A threonine flanked by alanines and leucines offers its hydroxyl group from an otherwise largely nonpolar helix face of regulatory protein GemA, the target of this 64-residue minibinder. All structures and binding effects described here are computed predictions, and none has been measured.

Target sequence: MALARGLLSKIHIARQQLGLQDDVYRQKLQAMFGKGSARDLNLRQAEQLLTEFKRLGWQPQPSKRAAGKPHNFSQLPAEVQVIEAQLAEMKLPWSYADKIAKQMFGVAKVAWLKKPEQLMAILAALHVEQEKRYLLAEVDRLCQGLGIEHPEQAAGLEQLPKGWRRQRPILKALVETLQAAADSKRR

Starting binder: MSLYEKLKKFVKNPEDPQLFKISINFLKAAGVSKEELKEAIKRLEKEFGEDNEELFDEIFDILR

Predicted starting complex, target first:
Amino acid sequence: MALARGLLSKIHIARQQLGLQDDVYRQKLQAMFGKGSARDLNLRQAEQLLTEFKRLGWQPQPSKRAAGKPHNFSQLPAEVQVIEAQLAEMKLPWSYADKIAKQMFGVAKVAWLKKPEQLMAILAALHVEQEKRYLLAEVDRLCQGLGIEHPEQAAGLEQLPKGWRRQRPILKALVETLQAAADSKRR
Amino acid sequence: MSLYEKLKKFVKNPEDPQLFKISINFLKAAGVSKEELKEAIKRLEKEFGEDNEELFDEIFDILR
């Protein structure tokens, strides 16, 4: 049975993403399967090859994060490259940054922003979001360690402001408070 | 750093006294003893109570 077109495409993408030179790739095919081309692999052999690529560092998901990345990315201002690096660190798609651009400036694509100040505002919004996520994760971790599973249900805490999980001043105060509680209980 | 030292920061930030009350309730929920909390709060009241009388009344009501 001929190898599925989607599986051949995955193999081709993985090879390119790993940066395997043609001779190294062909030697690996020959050593693993005795074959000269991936289209000669059966399904089992193709899955074994993809597993080997993962062992070599290939990340197999088509990146939803990279969907919508500008065609001319290398020609865009350096600030756009910094935005991509920040999105990659946060594991967020390009559409996330495009949404911010639309909300802040009414422009559908980050790539269409011309002023460095606008691009830096996008990056600042990403840094704020990253901090919110980090602080909330710390609050959740500390609450788990202290046995607080549902803070809004605890006595006196039903008055927490709505949306507190996205408010940095509250989150920062809670991280310090919960750490103080953890320190106190260790004594 | 003592509980008193850590809570002192909330008293010195007058812009949001609600955070202080929230923090006290979190410490209660985390299981910090009322005795330890009262001891720290009495120290803070001794130092800052004249300018924050209503706040400390509310905190002691929480700890009652």

That threonine, target Thr177, hydrogen-bonds to binder Ser23. The binder's second helix supplies most contacts, with its first helix alongside. Below, residues numbered up to 64 are the binder's and all higher numbers are GemA's. Each mutant is made from and compared with the reference, the best design so far.

## Mutant 1

Problem: Phe10 touches target Ala173, Ile22 touches Leu160, and Phe26 sits in a pocket including Leu160, Leu174 and Leu178. What does F10A/I22W/F26G do?

Solution: It is predicted to impair binding severely, and no reliable pose emerges. Losing two aromatic rings probably empties nonpolar space, while tryptophan may crowd its neighbours.

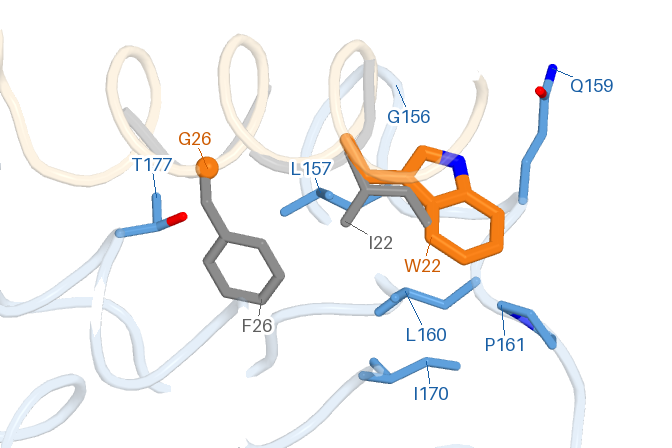
F26G and I22W on the reference pose, with old side chains gray, new ones orange, and target residues including Leu157 and Leu160 blue. Throughout, dashed lines are the polar contacts of just the one model drawn; the text counts only contacts that most of the models share.

## Mutant 2

Problem: Leu19 meets target Ile170, Ile22 meets Leu160, and Leu27 lies against Thr177 and Ala181. How does L19G/I22T/L27R fare?

Solution: The modelled interaction gets far weaker, leaving the binder's placement uncertain. Trading three hydrophobic side chains for glycine, a polar group and a charge likely dismantles the contact face.

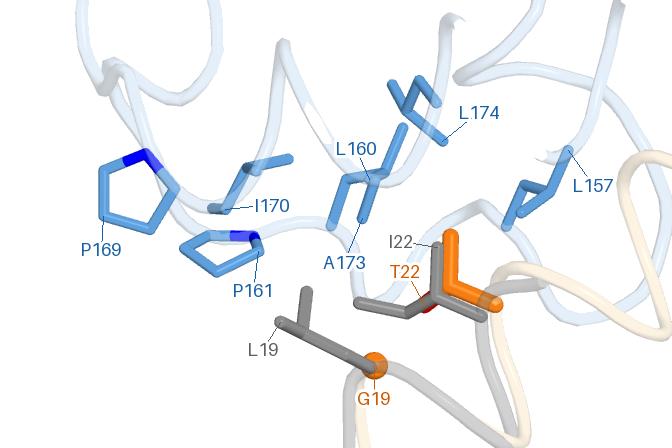
I22T and L19G on the reference pose, near target Leu160 and Ile170.

## Mutant 3

Problem: Met1 has no lasting target contact, and loop residue Val32 touches Ala181. What follows from M1Q/V32I?

Solution: The pair is predicted to improve binding and becomes the reference. Ile32 keeps Ala181 and reaches Lys185, while Lys9 now rests against Glu176. Gln1 makes no lasting contact, so isoleucine's extra carbon is the likelier contributor, though it is not tested alone.

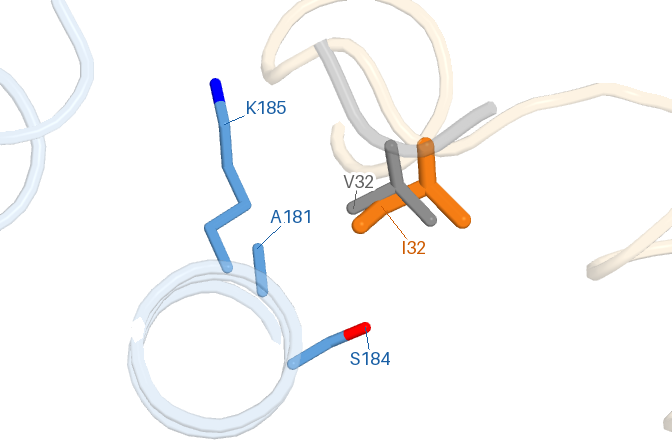
V32I beside target Ala181, Ser184 and Lys185.

## Mutant 4

Problem: Ser23 and Leu27 both contact target Thr177, while Ala30 touches Leu146 and hydrogen-bonds through its backbone to Lys185. What about S23Q/L27Y/A30M?

Solution: Predicted binding falls sharply, with no dependable pose. All three replacements are larger and may hold the helices apart.

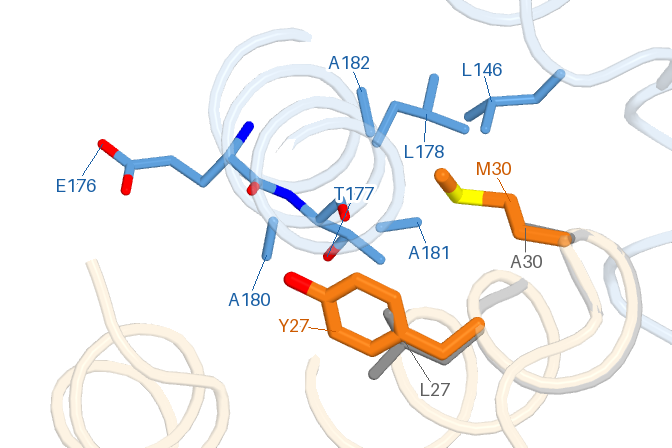
A30M and L27Y on the reference pose, near target Leu146, Thr177 and Ala181.

## Mutant 5

Problem: Phe10 rests on target Ala173, and Leu27 on Thr177 and Ala181. What is the effect of F10H/L27F?

Solution: The modelled interaction gets much weaker. His10 only grazes Thr177, and Phe27 lies on Ala180 and Ala181. Ile32 loses Ala181, and Glu36 loses its hydrogen bond to Ser184. Polar histidine may cover alanine poorly, and the ring at 27 may displace its neighbours.

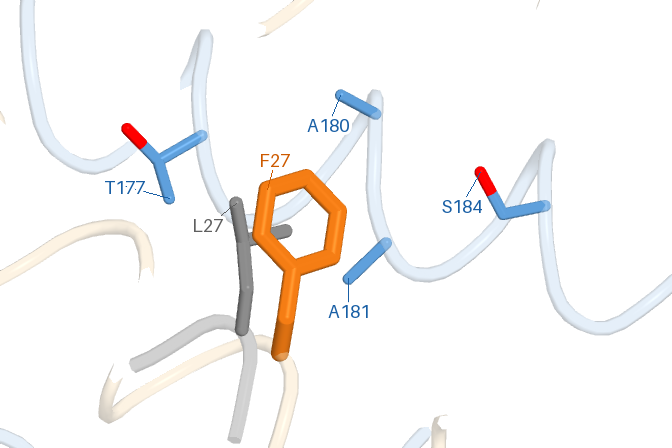
L27F beside target Thr177, Ala180 and Ala181.

## Mutant 6

Problem: Leu19 touches target Ile170 and Ala173, and Ala29 touches Ile148 and Ala154. How does L19M/A29W compare?

Solution: It is predicted to impair binding. Met19 adds Leu160 and Trp29 meets Ala155, but the binder shifts. Despite some new contacts, Phe26 loses Pro151 and Leu174, and Ala30 loses Leu146. Tryptophan plausibly needs more room than this position offers.

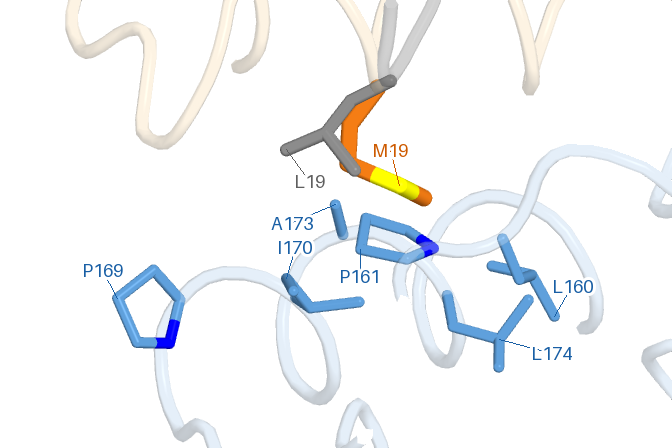
L19M among target Leu160, Ile170 and Ala173.

## Mutant 7

Problem: Asn25 hydrogen-bonds to the backbone of target Ala155, Ala30 touches Leu146, and Ile32 spans Ala181 and Lys185. What does N25F/A30L/I32V do?

Solution: Computed binding weakens greatly. Phe25 moves to Gln159, Leu30 exchanges Leu146 for Ile148 and Ala181, and Val32 exchanges Lys185 for Ser184. Phenylalanine cannot replace the amide's hydrogen bond, which may compound a poorer fit at 30 and 32.

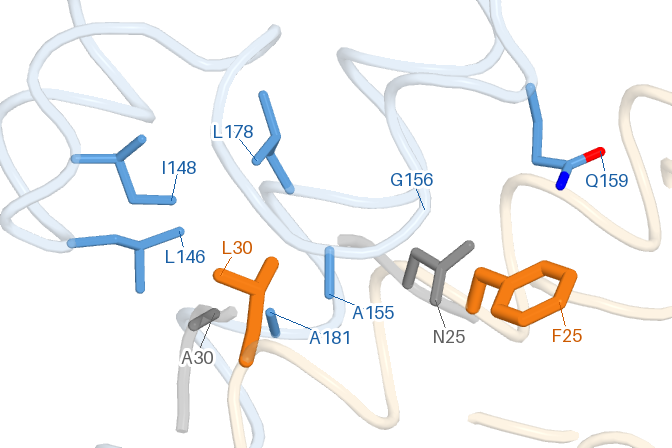
A30L and N25F near target Leu146, Ala155 and Gln159.

## Mutant 8

Problem: Ile22 contacts target Leu160, Leu27 contacts Thr177 and Ala181, and Ala29 contacts Ile148 and Ala154. What happens with I22K/L27Y/A29M?

Solution: The modelled interaction becomes far weaker, and no convincing arrangement is found. A charge beside Leu160 and added bulk at 27 and 29 are all plausible causes.

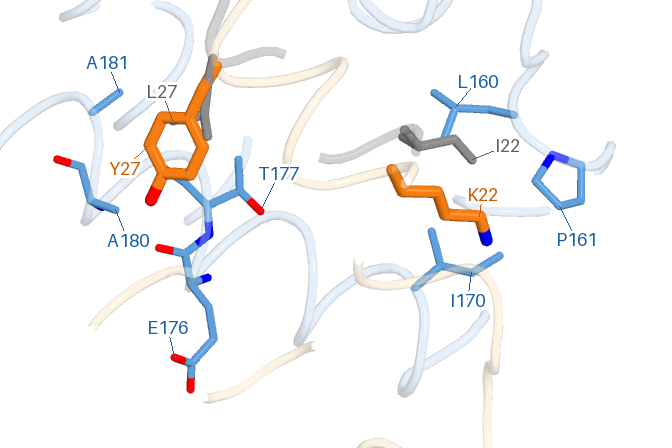
I22K and L27Y on the reference pose, near target Leu160, Thr177 and Ala181.

## Mutant 9

Problem: Asn25 bonds to the target's Ala155 backbone, Phe26 occupies the leucine-rich pocket, and Glu36 bonds to Ser184. How does N25Y/F26I/E36Q fare?

Solution: These replacements are predicted to impair binding. Tyr25 lies along the target loop without a hydrogen bond, Gln36 only brushes Ser184, and Ser23 loses its bond to Thr177. Ile26 keeps Leu174 and Leu178 but misses Pro151 and Leu160, suggesting a partly filled pocket.

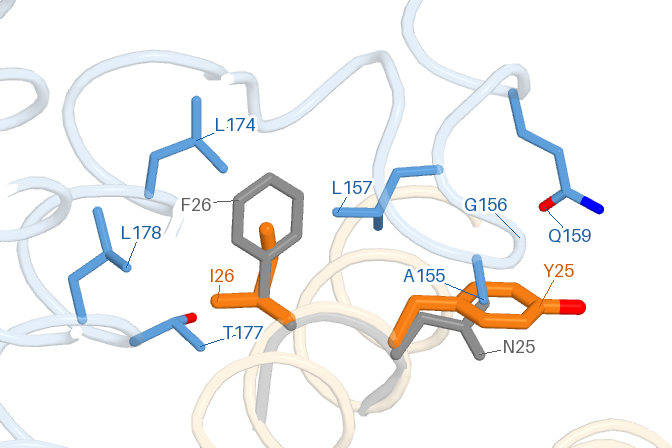
F26I and N25Y near target Ala155, Leu174 and Leu178.

## Mutant 10

Problem: Phe10 covers target Ala173, and Lys21 forms a salt bridge with Glu158. What results from F10Y/K21D?

Solution: Predicted binding drops steeply, and the pose is unresolved. Aspartate would face Glu158 with a like charge, and tyrosine's hydroxyl may be awkward to bury.

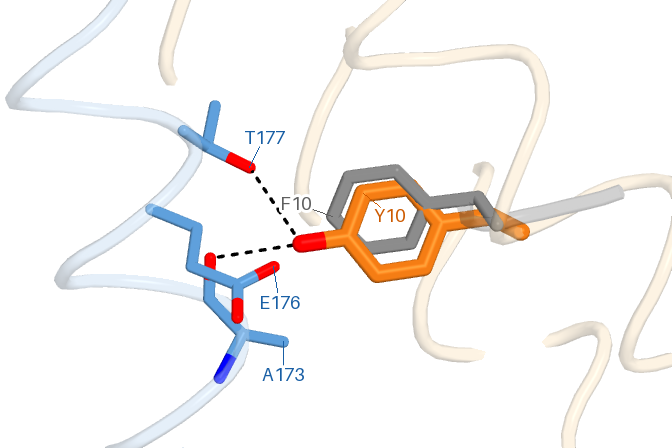
F10Y beside target Ala173, Glu176 and Thr177.

## Mutant 11

Problem: With Phe10 on target Ala173 and Ser23 hydrogen-bonded to Thr177, what does F10Y/S23A do?

Solution: The modelled interaction gets weaker. Both residues still touch their partners, but alanine lacks the hydrogen bond, a likely cost. Tyr10 permits a defined pose here, hinting that K21D contributes to the previous, larger loss.

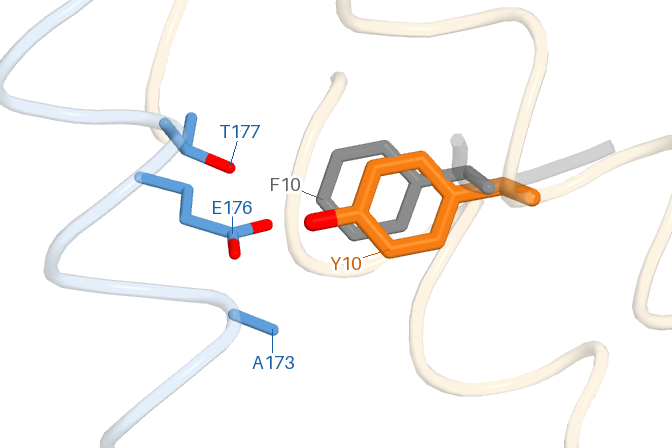
F10Y with target Ala173, Glu176 and Thr177.

## Mutant 12

Problem: Lys9 forms a salt bridge with target Glu176, Ser23 bonds to Thr177, and Ala30 meets Leu146 and Lys185. What about K9Y/S23I/A30Y?

Solution: The combination is predicted to impair binding. Tyr9 merely skims Lys172, Ile23 touches Thr177, and Tyr30 rests on Leu146 and Ala181. The salt bridge and both hydrogen bonds disappear, and Phe26 slips off Pro151 and Leu174, perhaps because of the added bulk.

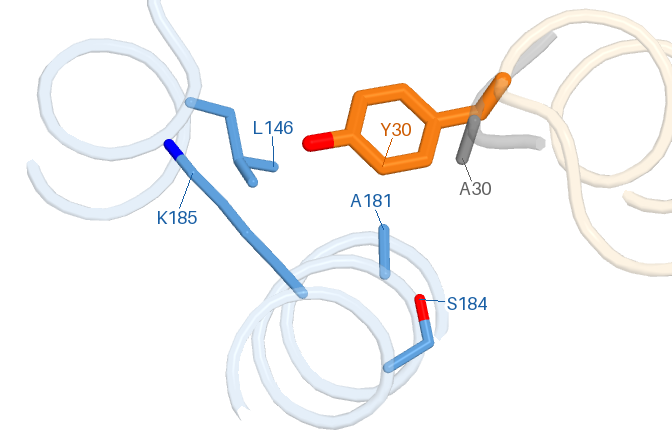
A30Y near target Leu146, Ala181 and Lys185, with the old binder laid onto the new pose.

## Mutant 13

Problem: Asn25 bonds to the backbone of target Ala155, and Ile32 touches Ala181 and Lys185. How does N25I/I32M compare?

Solution: Computed binding weakens. Ile25 meets Gln159, Met32 retains only Ala181, and Glu36 loses its bond to Ser184. Ile22 gains nonpolar contacts, which apparently cannot repay the missing hydrogen bonds.

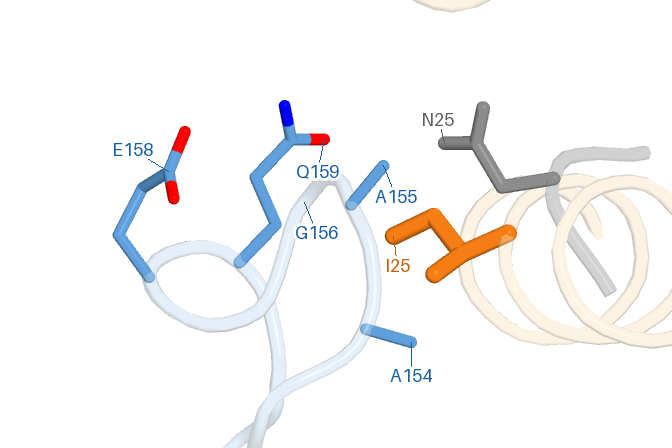
N25I beside target Ala155, Gly156 and Gln159.

## Mutant 14

Problem: Phe26 fills its pocket, Gly31 grazes target Lys185, and Ile62 has no lasting contact. What follows from F26W/G31L/I62Y?

Solution: It is predicted to impair binding greatly, with no trustworthy pose. Tryptophan may overfill the pocket, or leucine may strain a turn suited to glycine.

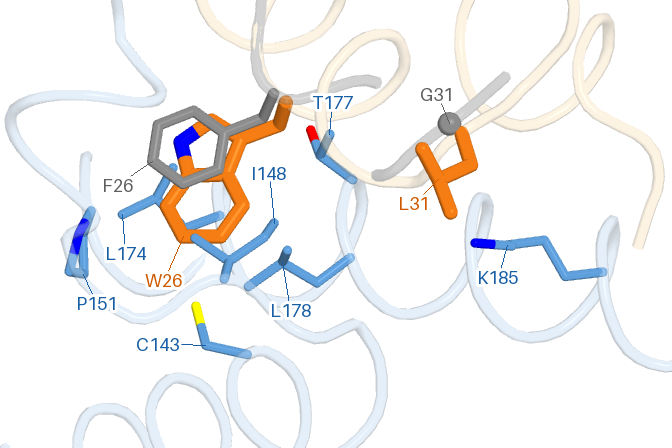
F26W and G31L on the reference pose, near target Leu174, Leu178 and Lys185.

## Mutant 15

Problem: Gln18 brushes target Glu158, Lys21 pairs with that same residue, and Gly31 grazes Lys185. What does Q18V/K21R/G31N do?

Solution: The modelled interaction gets weaker. Val18 has no lasting contact, Arg21 only skims Gln159, and Asn31 still grazes Lys185. The lost salt bridge is a likely factor, even though the positive charge remains.

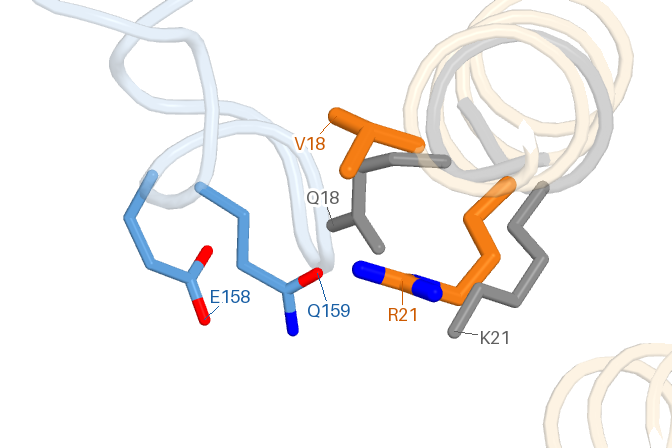
K21R and Q18V near target Glu158 and Gln159.

## Mutant 16

Problem: Lys6 lies on target Ala180, Gln18 brushes Glu158, and Ile32 spans Ala181 and Lys185. What is the effect of K6E/Q18L/I32S?

Solution: Binding is predicted to weaken. Leu18 gains Gln159 and Glu6 keeps Ala180, but Glu6 sits near Glu176 and Ser32 hardly reaches Ala181. Charge repulsion and lost nonpolar contact probably both contribute.

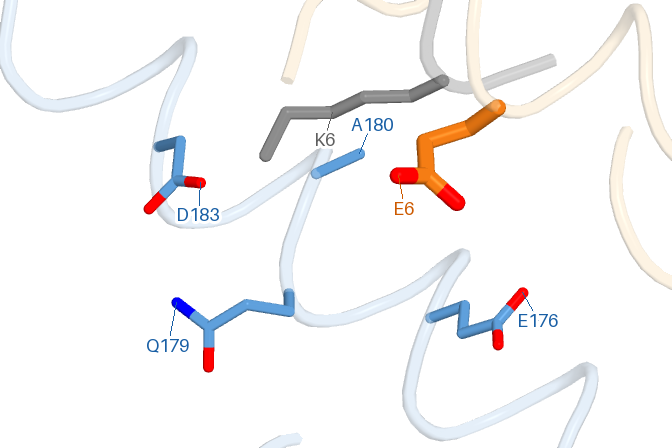
K6E beside target Glu176, Ala180 and Asp183.

## Mutant 17

Problem: Leu3 grazes target Ala180, Lys6 lies against it, and Lys38 has no lasting contact. How does L3I/K6V/K38R fare?

Solution: The modelled interaction gets stronger, making this the reference. Ile3 settles on Ala180 and Val6 touches Glu176 and Ala180, while Arg38 makes no lasting contact. Lys9 lies less closely on Glu176 but keeps its salt bridge. The two branched side chains likely cover Ala180 better, although no replacement is isolated.

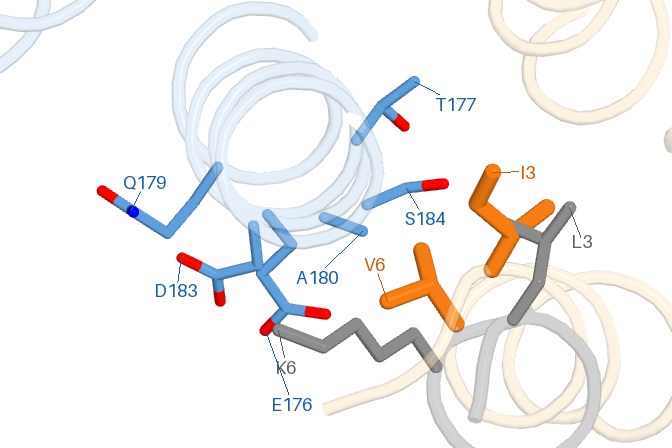
K6V and L3I near target Glu176, Ala180 and Asp183.

## What GemA wants from a binder

The best design is mutant 17, carrying M1Q/L3I/K6V/V32I/K38R. It is predicted to bind far better than the start, with a confidently modelled interface.

Final binder: QSIYEVLKKFVKNPEDPQLFKISINFLKAAGISKEELREAIKRLEKEFGEDNEELFDEIFDILR

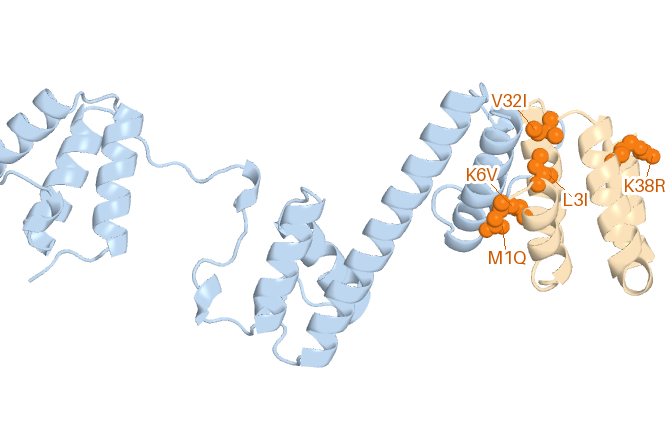
The final complex, with the target pale blue, the binder pale orange, and side chains that differ from the start as orange spheres.

Because every mutant combines replacements, preferences at single positions are inferences. The predictions favor a closely fitted nonpolar core: Phe26 in the leucine-rich pocket, Phe10 over Ala173, and aliphatic Leu19, Ile22 and Leu27 around them. Alanine suits 29 and 30, while branched hydrophobic residues at 3, 6 and 32 cover target Ala180 and Ala181.

They also favor keeping specific polar pairs: Ser23 with Thr177, Asn25 with the target loop's backbone (Gly156 in the final model), Glu36 with Ser184, and Lys9 with Glu176. Lysine is preferred at 21, although its salt bridge is absent from the final model.

The predictions argue against extra bulk at 27, 29 and 30, resizing Phe26, charges in the nonpolar core, and acidic residues facing target Glu158 or Glu176.